# A minibinder against a Roadblock/LAMTOR2 domain

The starting design is a helical minibinder of 91 residues that lies across the β-sheet of its target, a Roadblock/LAMTOR2 domain-containing protein from Thermoprotei.

Target: MSYRQFLVAVESAFRAKGCLATIKNDVLLAKCLSGSIQMAYVVEREIEGFIRLSLLTDVPVEGAEGDILDYNFSLYGVKVMRDSEGFLVLAFELPEDCAMLLGAGRLLKEAERLSDLYRKVRDFLFKSRS

Starting binder: SKRRLLYKLIRIILIFDRIASLSDENKDEKGKEFLKKFDAIKEIAEKVLTDDDDDFDWDDIDEDELEEYLDEALDDLQDAIDELKKKSKKN

Here is the predicted structure of the unmutated complex.
């Protein structure tokens, strides 16, 4: 399975869940409505054969970086990050050959996990900033 | 790079939609009027997200100029959402 074939499979899987999904310049973009919250996902191949599934958010991290680091200590298999624009981003990464072997269904399961985690991180951040 | 532009376009959609939702909930006409100056960018961003690649040519775009424009729009939108969150928390 090529990387492009994998992205097409992921695109189809997102669309089957009712999401908008498209592939632009070897990057998959998806937008899903989960409850009342818009979830924006990016699937890309970044460095040395790793695939990253990212959940992009509109939540600024400024002032809560220490809380984010503390929260990360309790997490397994995901990154909770601040991107270069200062926004909260959650990510799941794995080697490209592992992703091809596991298939698009695994990435969709991880996307759901990221959305569930995002809700928890949002709640955590709102409480810490009170 | 094209990747950074895609990220910024997606962020504009997210922030625009949240401001629109909060403005509707609060019946805030100033928020709705504010959003009108971003209608063109929002339309471009949604077209990128929904259209197939066959009609979109990244090679004809001045990436540096577009990125600067998107950065200014993101700063304005981020300031607006921060103000709305500040008001909501006070209430």
């Amino acid at each position: 399975m090529s990387y492009r074939q994998f992205l097409v499979a992921v695109e189809s899987a997102f669309r089957a869940k009712g999401c908008l999904a498209t592939i632009k310049n070897d990057v998959l973009l998806a937008k899903c409505l989960s409850g009342s919250i818009q979830m924006a996902y990016v699937v890309e191949r970044e460095i040395e054969g790793f695939i990253r599934l990212s959940l992009l958010t509109d939540v600024p991290v400024e002032g809560a970086e220490g809380d984010i680091l503390d929260y990360n200590f309790s997490l397994y298999g995901v990154k909770v990050m601040r991107d270069s624009e200062g926004f909260l981003v959650l990510a799941f990464e794995l080697p490209e050959d592992c992703a091809m072997l596991l298939g698009a269904g695994r990435l969709l399961k991880e996307a759901e996990r990221l959305s569930d985690l995002y809700r928890k991180v949002r709640d955590f951040l709102f409480k810490s900033r009170s | 790079s094209k990747r950074r532009l895609l990220y910024k376009l997606i962020r504009i959609i997210l922030i625009f939609d949240r401001i629109a939702s909060l403005s509707d909930e609060n019946k805030d006409e100033k928020g709705k009027e504010f959003l009108k100056k971003f209608d063109a960018i929002k339309e471009i961003a949604e077209k990128v997200l929904t259209d197939d690649d066959d009609d979109f040519d990244w090679d004809d775009i001045d990436e540096d100029e577009l990125e600067e424009y998107l950065d200014e729009a993101l700063d304005d939108l981020q300031d607006a959402i921060d103000e709305l969150k500040k008001k909501s928390k006070k209430n």

Binder helix 1 makes most of the contacts: Tyr7 and Leu14 rest on the sheet, while Arg3, Lys8, Arg11 and Arg18 pair with acidic target residues. The loop after helix 2 places Leu49 against target Leu29 and Lys31, and helix 3 reaches target Phe87.

All structures and binding outcomes here are computer predictions, not measurements. Each candidate is made from, and compared with, the best design so far, called the incumbent.

## Near target Phe87 and Lys24

Q: Should p.Ile15Phe with p.Val48His be considered a gain-of-binding variant?

A: No, it is predicted to lose binding. Binder Ile15 and Val48 originally touch target Phe87 and Lys24, respectively. The candidate cannot be placed reliably on the target, so contacts cannot explain the loss. Both changes are dropped.

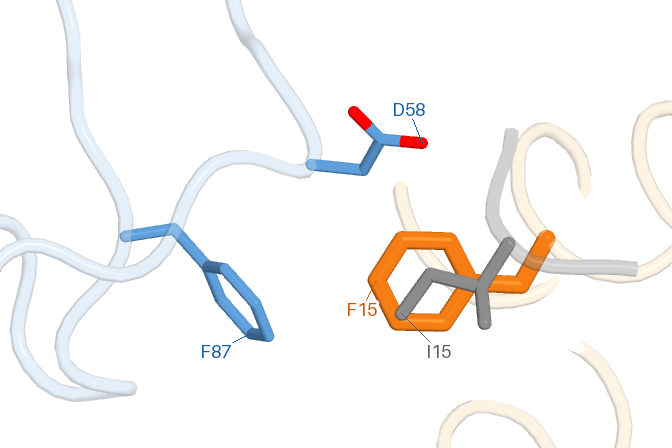
The p.Ile15Phe change, with the old side chain gray, the new one orange, and target Asp58 and Phe87 blue. These views use one predicted model apiece and draw its polar contacts as dashes; the text follows the consensus of the predictions, so the two can differ.

Q: Can you tell whether p.Lys47Ser damages the interface?

A: Binding is expected to hold. Binder Lys47 has no steady partner, and serine only grazes target Lys24. Binder Asp51 loses its backbone hydrogen bond to that lysine, apparently at little cost. The incumbent stays.

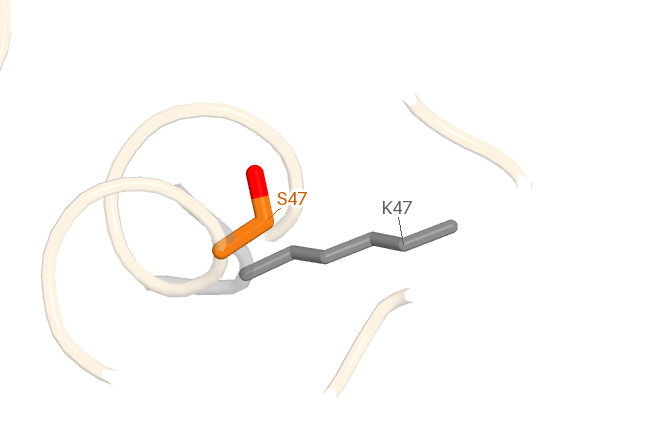
The p.Lys47Ser change, with no target residue near enough to draw.

Q: Do p.Ile15Met and p.Asp52Pro make the association less stable?

A: No, predicted stability is about the same. Methionine keeps the contact with target Phe87 and adds Asp58, while proline trades a glancing touch on target Lys24 for one on Thr22. Neither is kept.

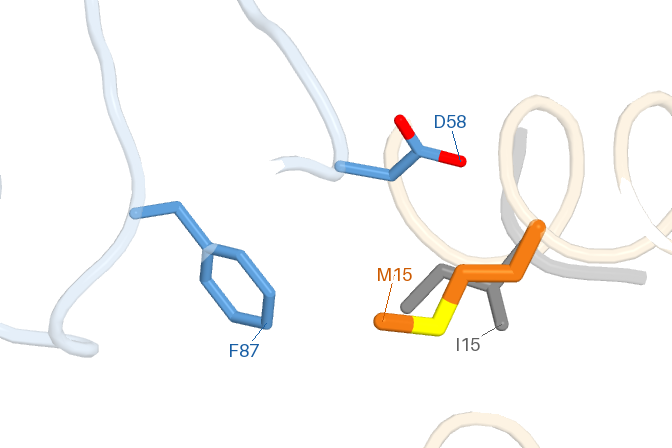
The p.Ile15Met change beside target Asp58 and Phe87.

## Binder helix 1 and the loop after helix 2

Q: Is p.Ile13Asn worth making?

A: Probably, yes: a gain in binding is predicted. Isoleucine simply leans on target Lys31, whereas asparagine also hydrogen-bonds to it, suggesting that a polar partner suits this lysine. Elsewhere, binder Val48 gains a backbone hydrogen bond to target Thr22, and binder Asp51 loses one to target Lys24. This candidate becomes the incumbent.

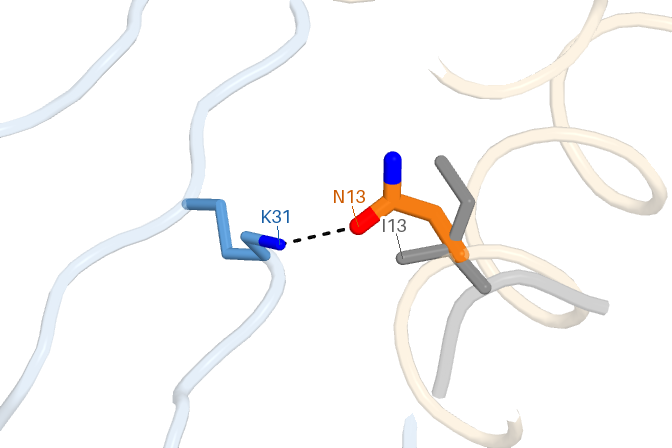
The p.Ile13Asn change beside target Lys31.

Q: Does p.Lys2Ser with p.Lys47Asp count as a gain-of-binding variant?

A: No, modelled binding falls. Serine replaces packing against target Asn25 with a hydrogen bond, and binder position 47 still only brushes target Lys24. Binder Val48 loses its backbone bond to target Thr22, which may contribute. The pair is discarded.

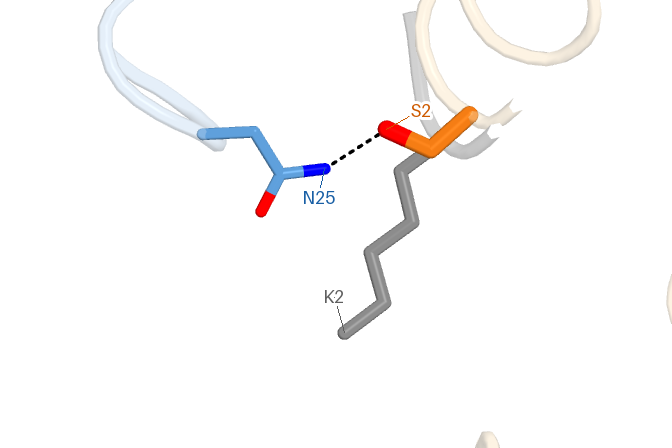
The p.Lys2Ser change beside target Asn25.

Q: Would you say that p.Ile15Leu with p.Leu49Phe damages the interface?

A: No, the pair is predicted to benefit binding. Binder Phe49 retains leucine's contacts with target Leu20, Leu29, Ala30 and Lys31 and extends to Ala40, while binder Leu15 sits more lightly on target Asp58 than isoleucine does. Binder Lys47 and Val48 gain backbone hydrogen bonds to target Lys24. The ring may fill this largely hydrophobic patch better, though neither change is tested alone. Both enter the incumbent.

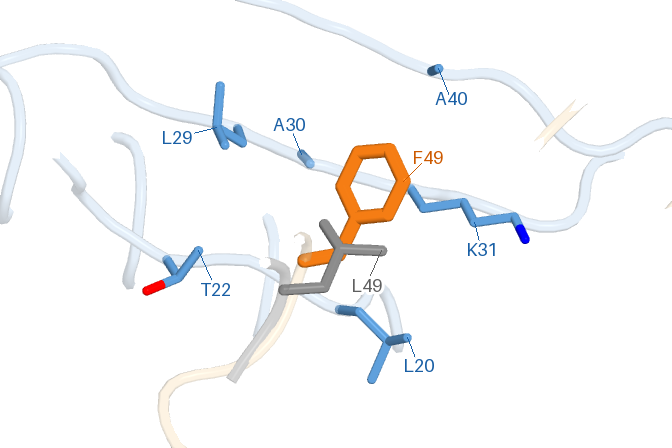
The p.Leu49Phe change among target Leu20, Thr22, Leu29, Ala30, Lys31 and Ala40.

Q: Do p.Arg3Glu and p.Phe49Tyr destabilize the association?

A: Yes, it is computed to be less stable. Binder Arg3 forms salt bridges with target Glu44 and Glu46; glutamate forfeits both and puts a like charge near Glu44. Tyrosine adds a hydroxyl and loses the contact with target Ala40. Either change could be responsible, and the incumbent stands.

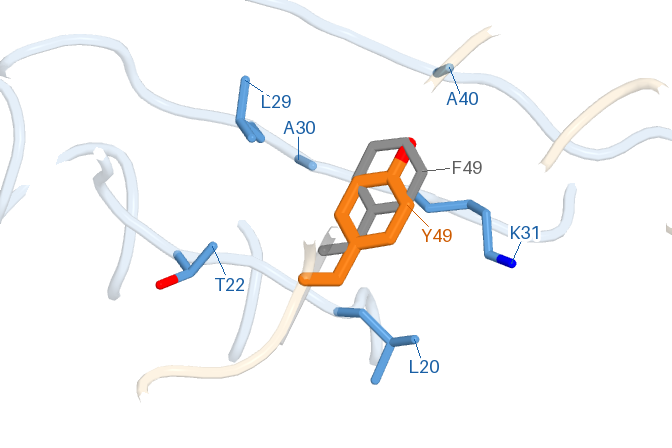
The p.Phe49Tyr change among target Leu20, Thr22, Leu29, Ala30, Lys31 and Ala40.

## Around target Asp58

Q: Consider p.Ile81Lys. Is it worth it?

A: Not for binding, where no difference is expected. Binder Ile81 has no steady target contact, while lysine forms a salt bridge with target Asp58 and a hydrogen bond to its backbone. The cost of desolvating and ordering a lysine may cancel the benefit. Isoleucine stays.

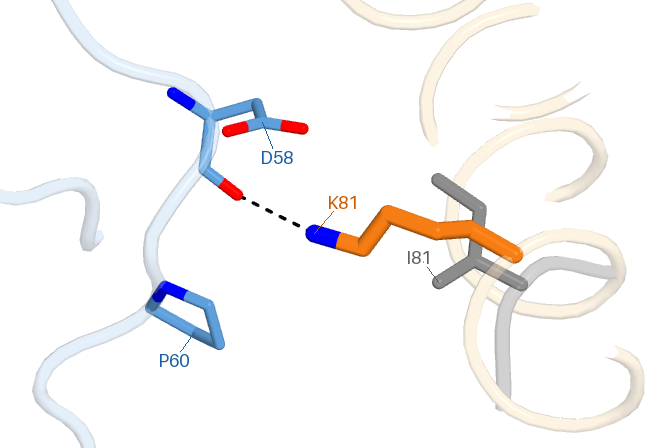
The p.Ile81Lys change beside target Asp58 and Pro60.

Q: Should p.Arg18His be classed as a gain-of-binding variant?

A: No, its predicted effect is neutral. A salt bridge to target Asp58 becomes a hydrogen bond, suggesting that a full positive charge is dispensable here. The incumbent keeps arginine.

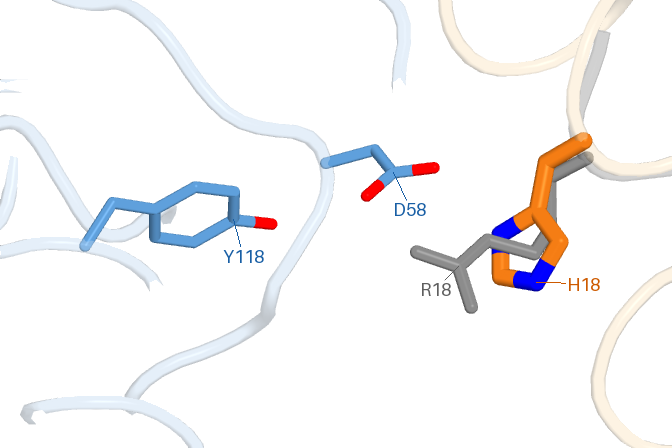
The p.Arg18His change beside target Asp58 and Tyr118.

Q: Can you tell whether p.Gln78Leu harms the interface?

A: Binding is predicted to hold. Glutamine and leucine both rest against target Phe87, so greater hydrophobicity seems to add little. The change is not adopted.

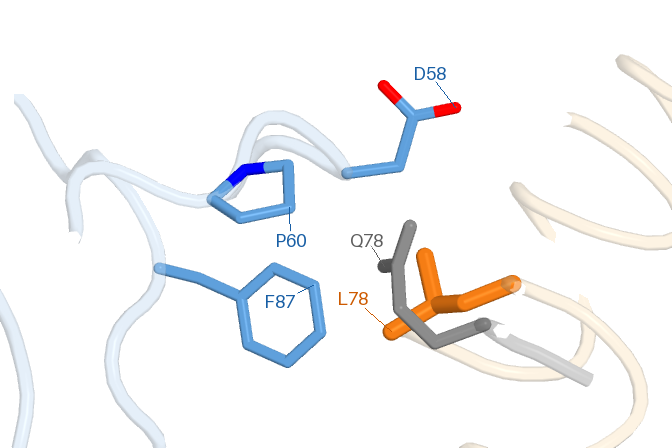
The p.Gln78Leu change near target Asp58, Pro60 and Phe87.

## Around target Leu29 and Lys24

Q: Does p.Ile10Glu make the association less stable?

A: Yes, modelled stability drops. Binder Ile10 nestles against target Leu29 and Leu56. Glutamate exchanges Leu56 for Ala40, bringing a charge among nonpolar side chains, which is probably costly. Binder Phe49 also loses target Ala40, and binder Tyr7 switches its hydrogen bond from target Glu44 to Asp83. Isoleucine stays.

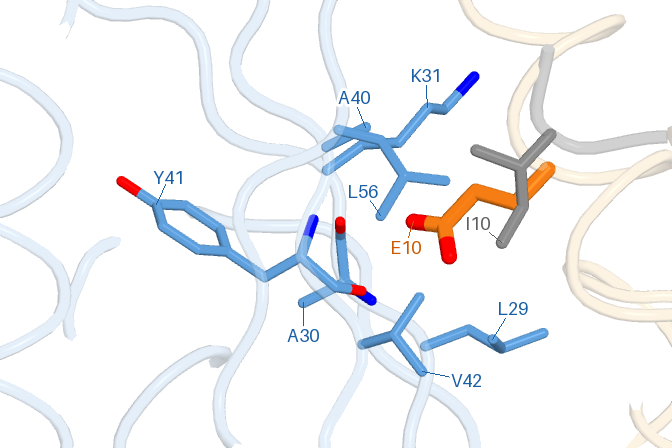
The p.Ile10Glu change among target residues including Leu29, Ala40, Val42 and Leu56.

Q: What about p.Leu6Tyr with p.Ile10Met? Are they worth making?

A: Probably not; binding is predicted to fall sharply. Tyrosine keeps leucine's contact with target Lys24, adds Leu29 and hydrogen-bonds to Asn25, while methionine adds target Ala40. However, binder Phe49 loses that alanine, and binder Lys47 and Val48 lose their backbone bonds to target Lys24. The longer side chains may crowd this stretch out of place, though their effects cannot be separated. Both are dropped.

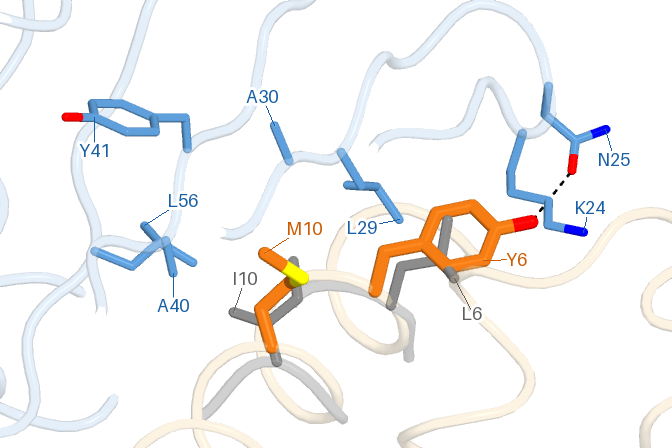
The p.Leu6Tyr and p.Ile10Met changes among target residues including Lys24, Asn25, Leu29, Ala40 and Leu56.

Q: Is p.Thr50Asn a gain-of-binding variant?

A: No, computed binding is about level. Either residue hydrogen-bonds to target Lys24 through its backbone, which may explain the tolerance. Binder Arg3 loses its salt bridge with target Glu46 without evident penalty. The incumbent stands.

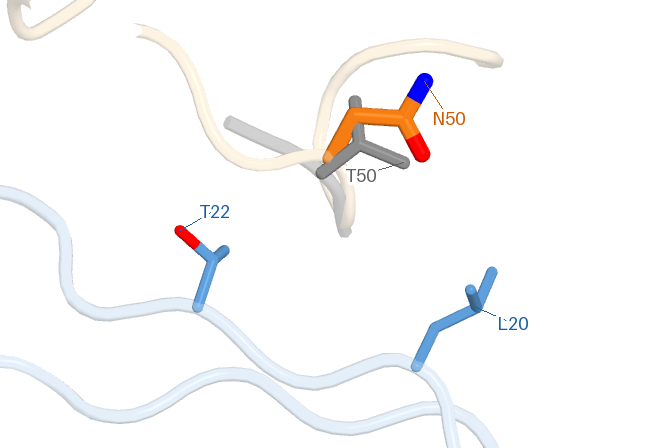
The p.Thr50Asn change beside target Leu20 and Thr22.

## Binder helices 1 and 3 along the sheet

Q: Would you expect p.Leu74Ile with p.Gln78Asn to damage the interface?

A: No, predicted binding holds. Isoleucine, like leucine, only skims target Glu85, and the shorter asparagine loosens the contact with target Phe87. Binder Leu14 picks up target Leu56, possibly compensating. The pair is set aside.

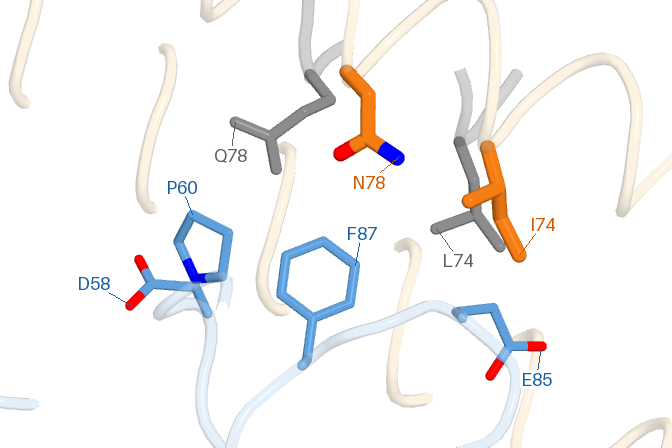
The p.Leu74Ile and p.Gln78Asn changes near target Asp58, Pro60, Glu85 and Phe87.

Q: Do p.Asp17Phe and p.Leu74Ile make the association less stable?

A: No, it is predicted to become more stable. Binder position 17 trades a salt bridge with target Lys31 for packing against Gln38. Binder Ile74 now meets target Phe87, and binder Leu15 settles on target Asp58. The added packing may outweigh the lost charge pair, but no candidate isolates either change. Both enter the incumbent.

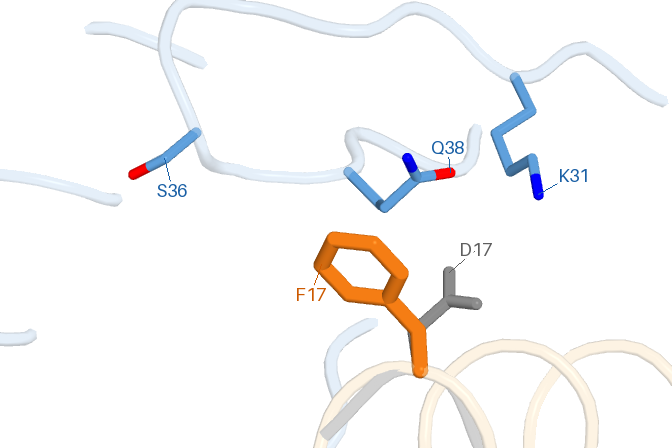
The p.Asp17Phe change beside target Lys31, Ser36 and Gln38.

Q: Are p.Tyr7Met and p.Arg18His worth adding?

A: Not for binding, which is expected to stay about the same. Methionine keeps target Val42 but gives up tyrosine's contacts with Leu56 and Glu44, including the hydrogen bond. Histidine again replaces the salt bridge to target Asp58 with a hydrogen bond. The contacts do not explain why these losses are tolerated. Neither change is kept.

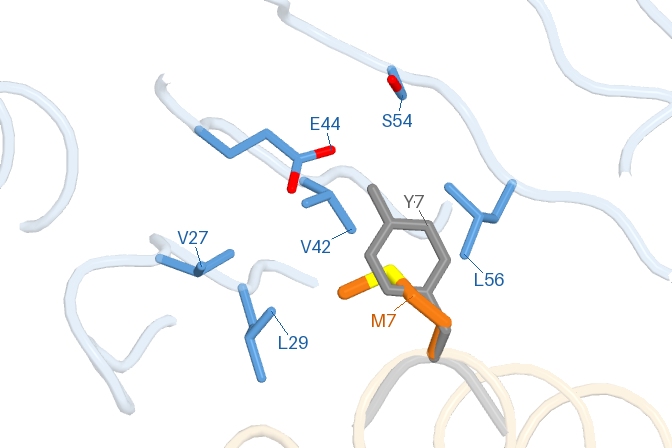
The p.Tyr7Met change among target residues including Val42, Glu44 and Leu56.

## The whole interface

The best design carries p.Ile13Asn, p.Ile15Leu, p.Asp17Phe, p.Leu49Phe and p.Leu74Ile. It is predicted to bind far better than the start, and its interface is modelled with confidence.

Final binder: SKRRLLYKLIRINLLFFRIASLSDENKDEKGKEFLKKFDAIKEIAEKVFTDDDDDFDWDDIDEDELEEYLDEAIDDLQDAIDELKKKSKKN

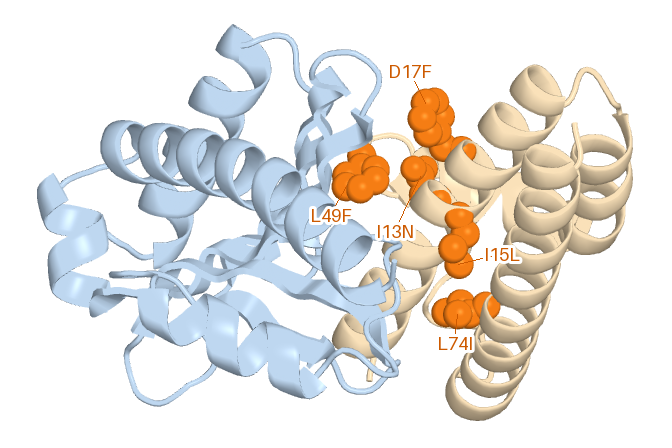
The final complex, with the target pale blue, the binder pale orange, and side chains that differ from the start as orange spheres.

The predictions favor a hydrophobic center, with binder Ile10 against target Leu29 and Leu56, and binder Leu14 and Phe49 reaching target Ala40. Alongside it, the backbone of binder residues 47, 48 and 50 hydrogen-bonds to target Lys24. They also favor polar Asn13 facing target Lys31 and, as a pair, nonpolar Phe17 and Ile74 against target Gln38 and Phe87.

Basic binder residues Arg3, Lys8 and Arg11 complement target Glu44, Glu46, Asp83 and Glu85, although positions 8 and 11 are never varied. Binder positions 7, 18, 50, 78 and 81 accept the replacements tried without predicted gain.

The predictions argue against an acid at binder position 10. Less certainly, because these changes come in pairs, they also disfavor an acid at 3, tyrosine at 49, and longer side chains at 6 and 10 together. Each of those candidates separates binder Phe49 from target Ala40, so new contacts are best judged alongside those they displace.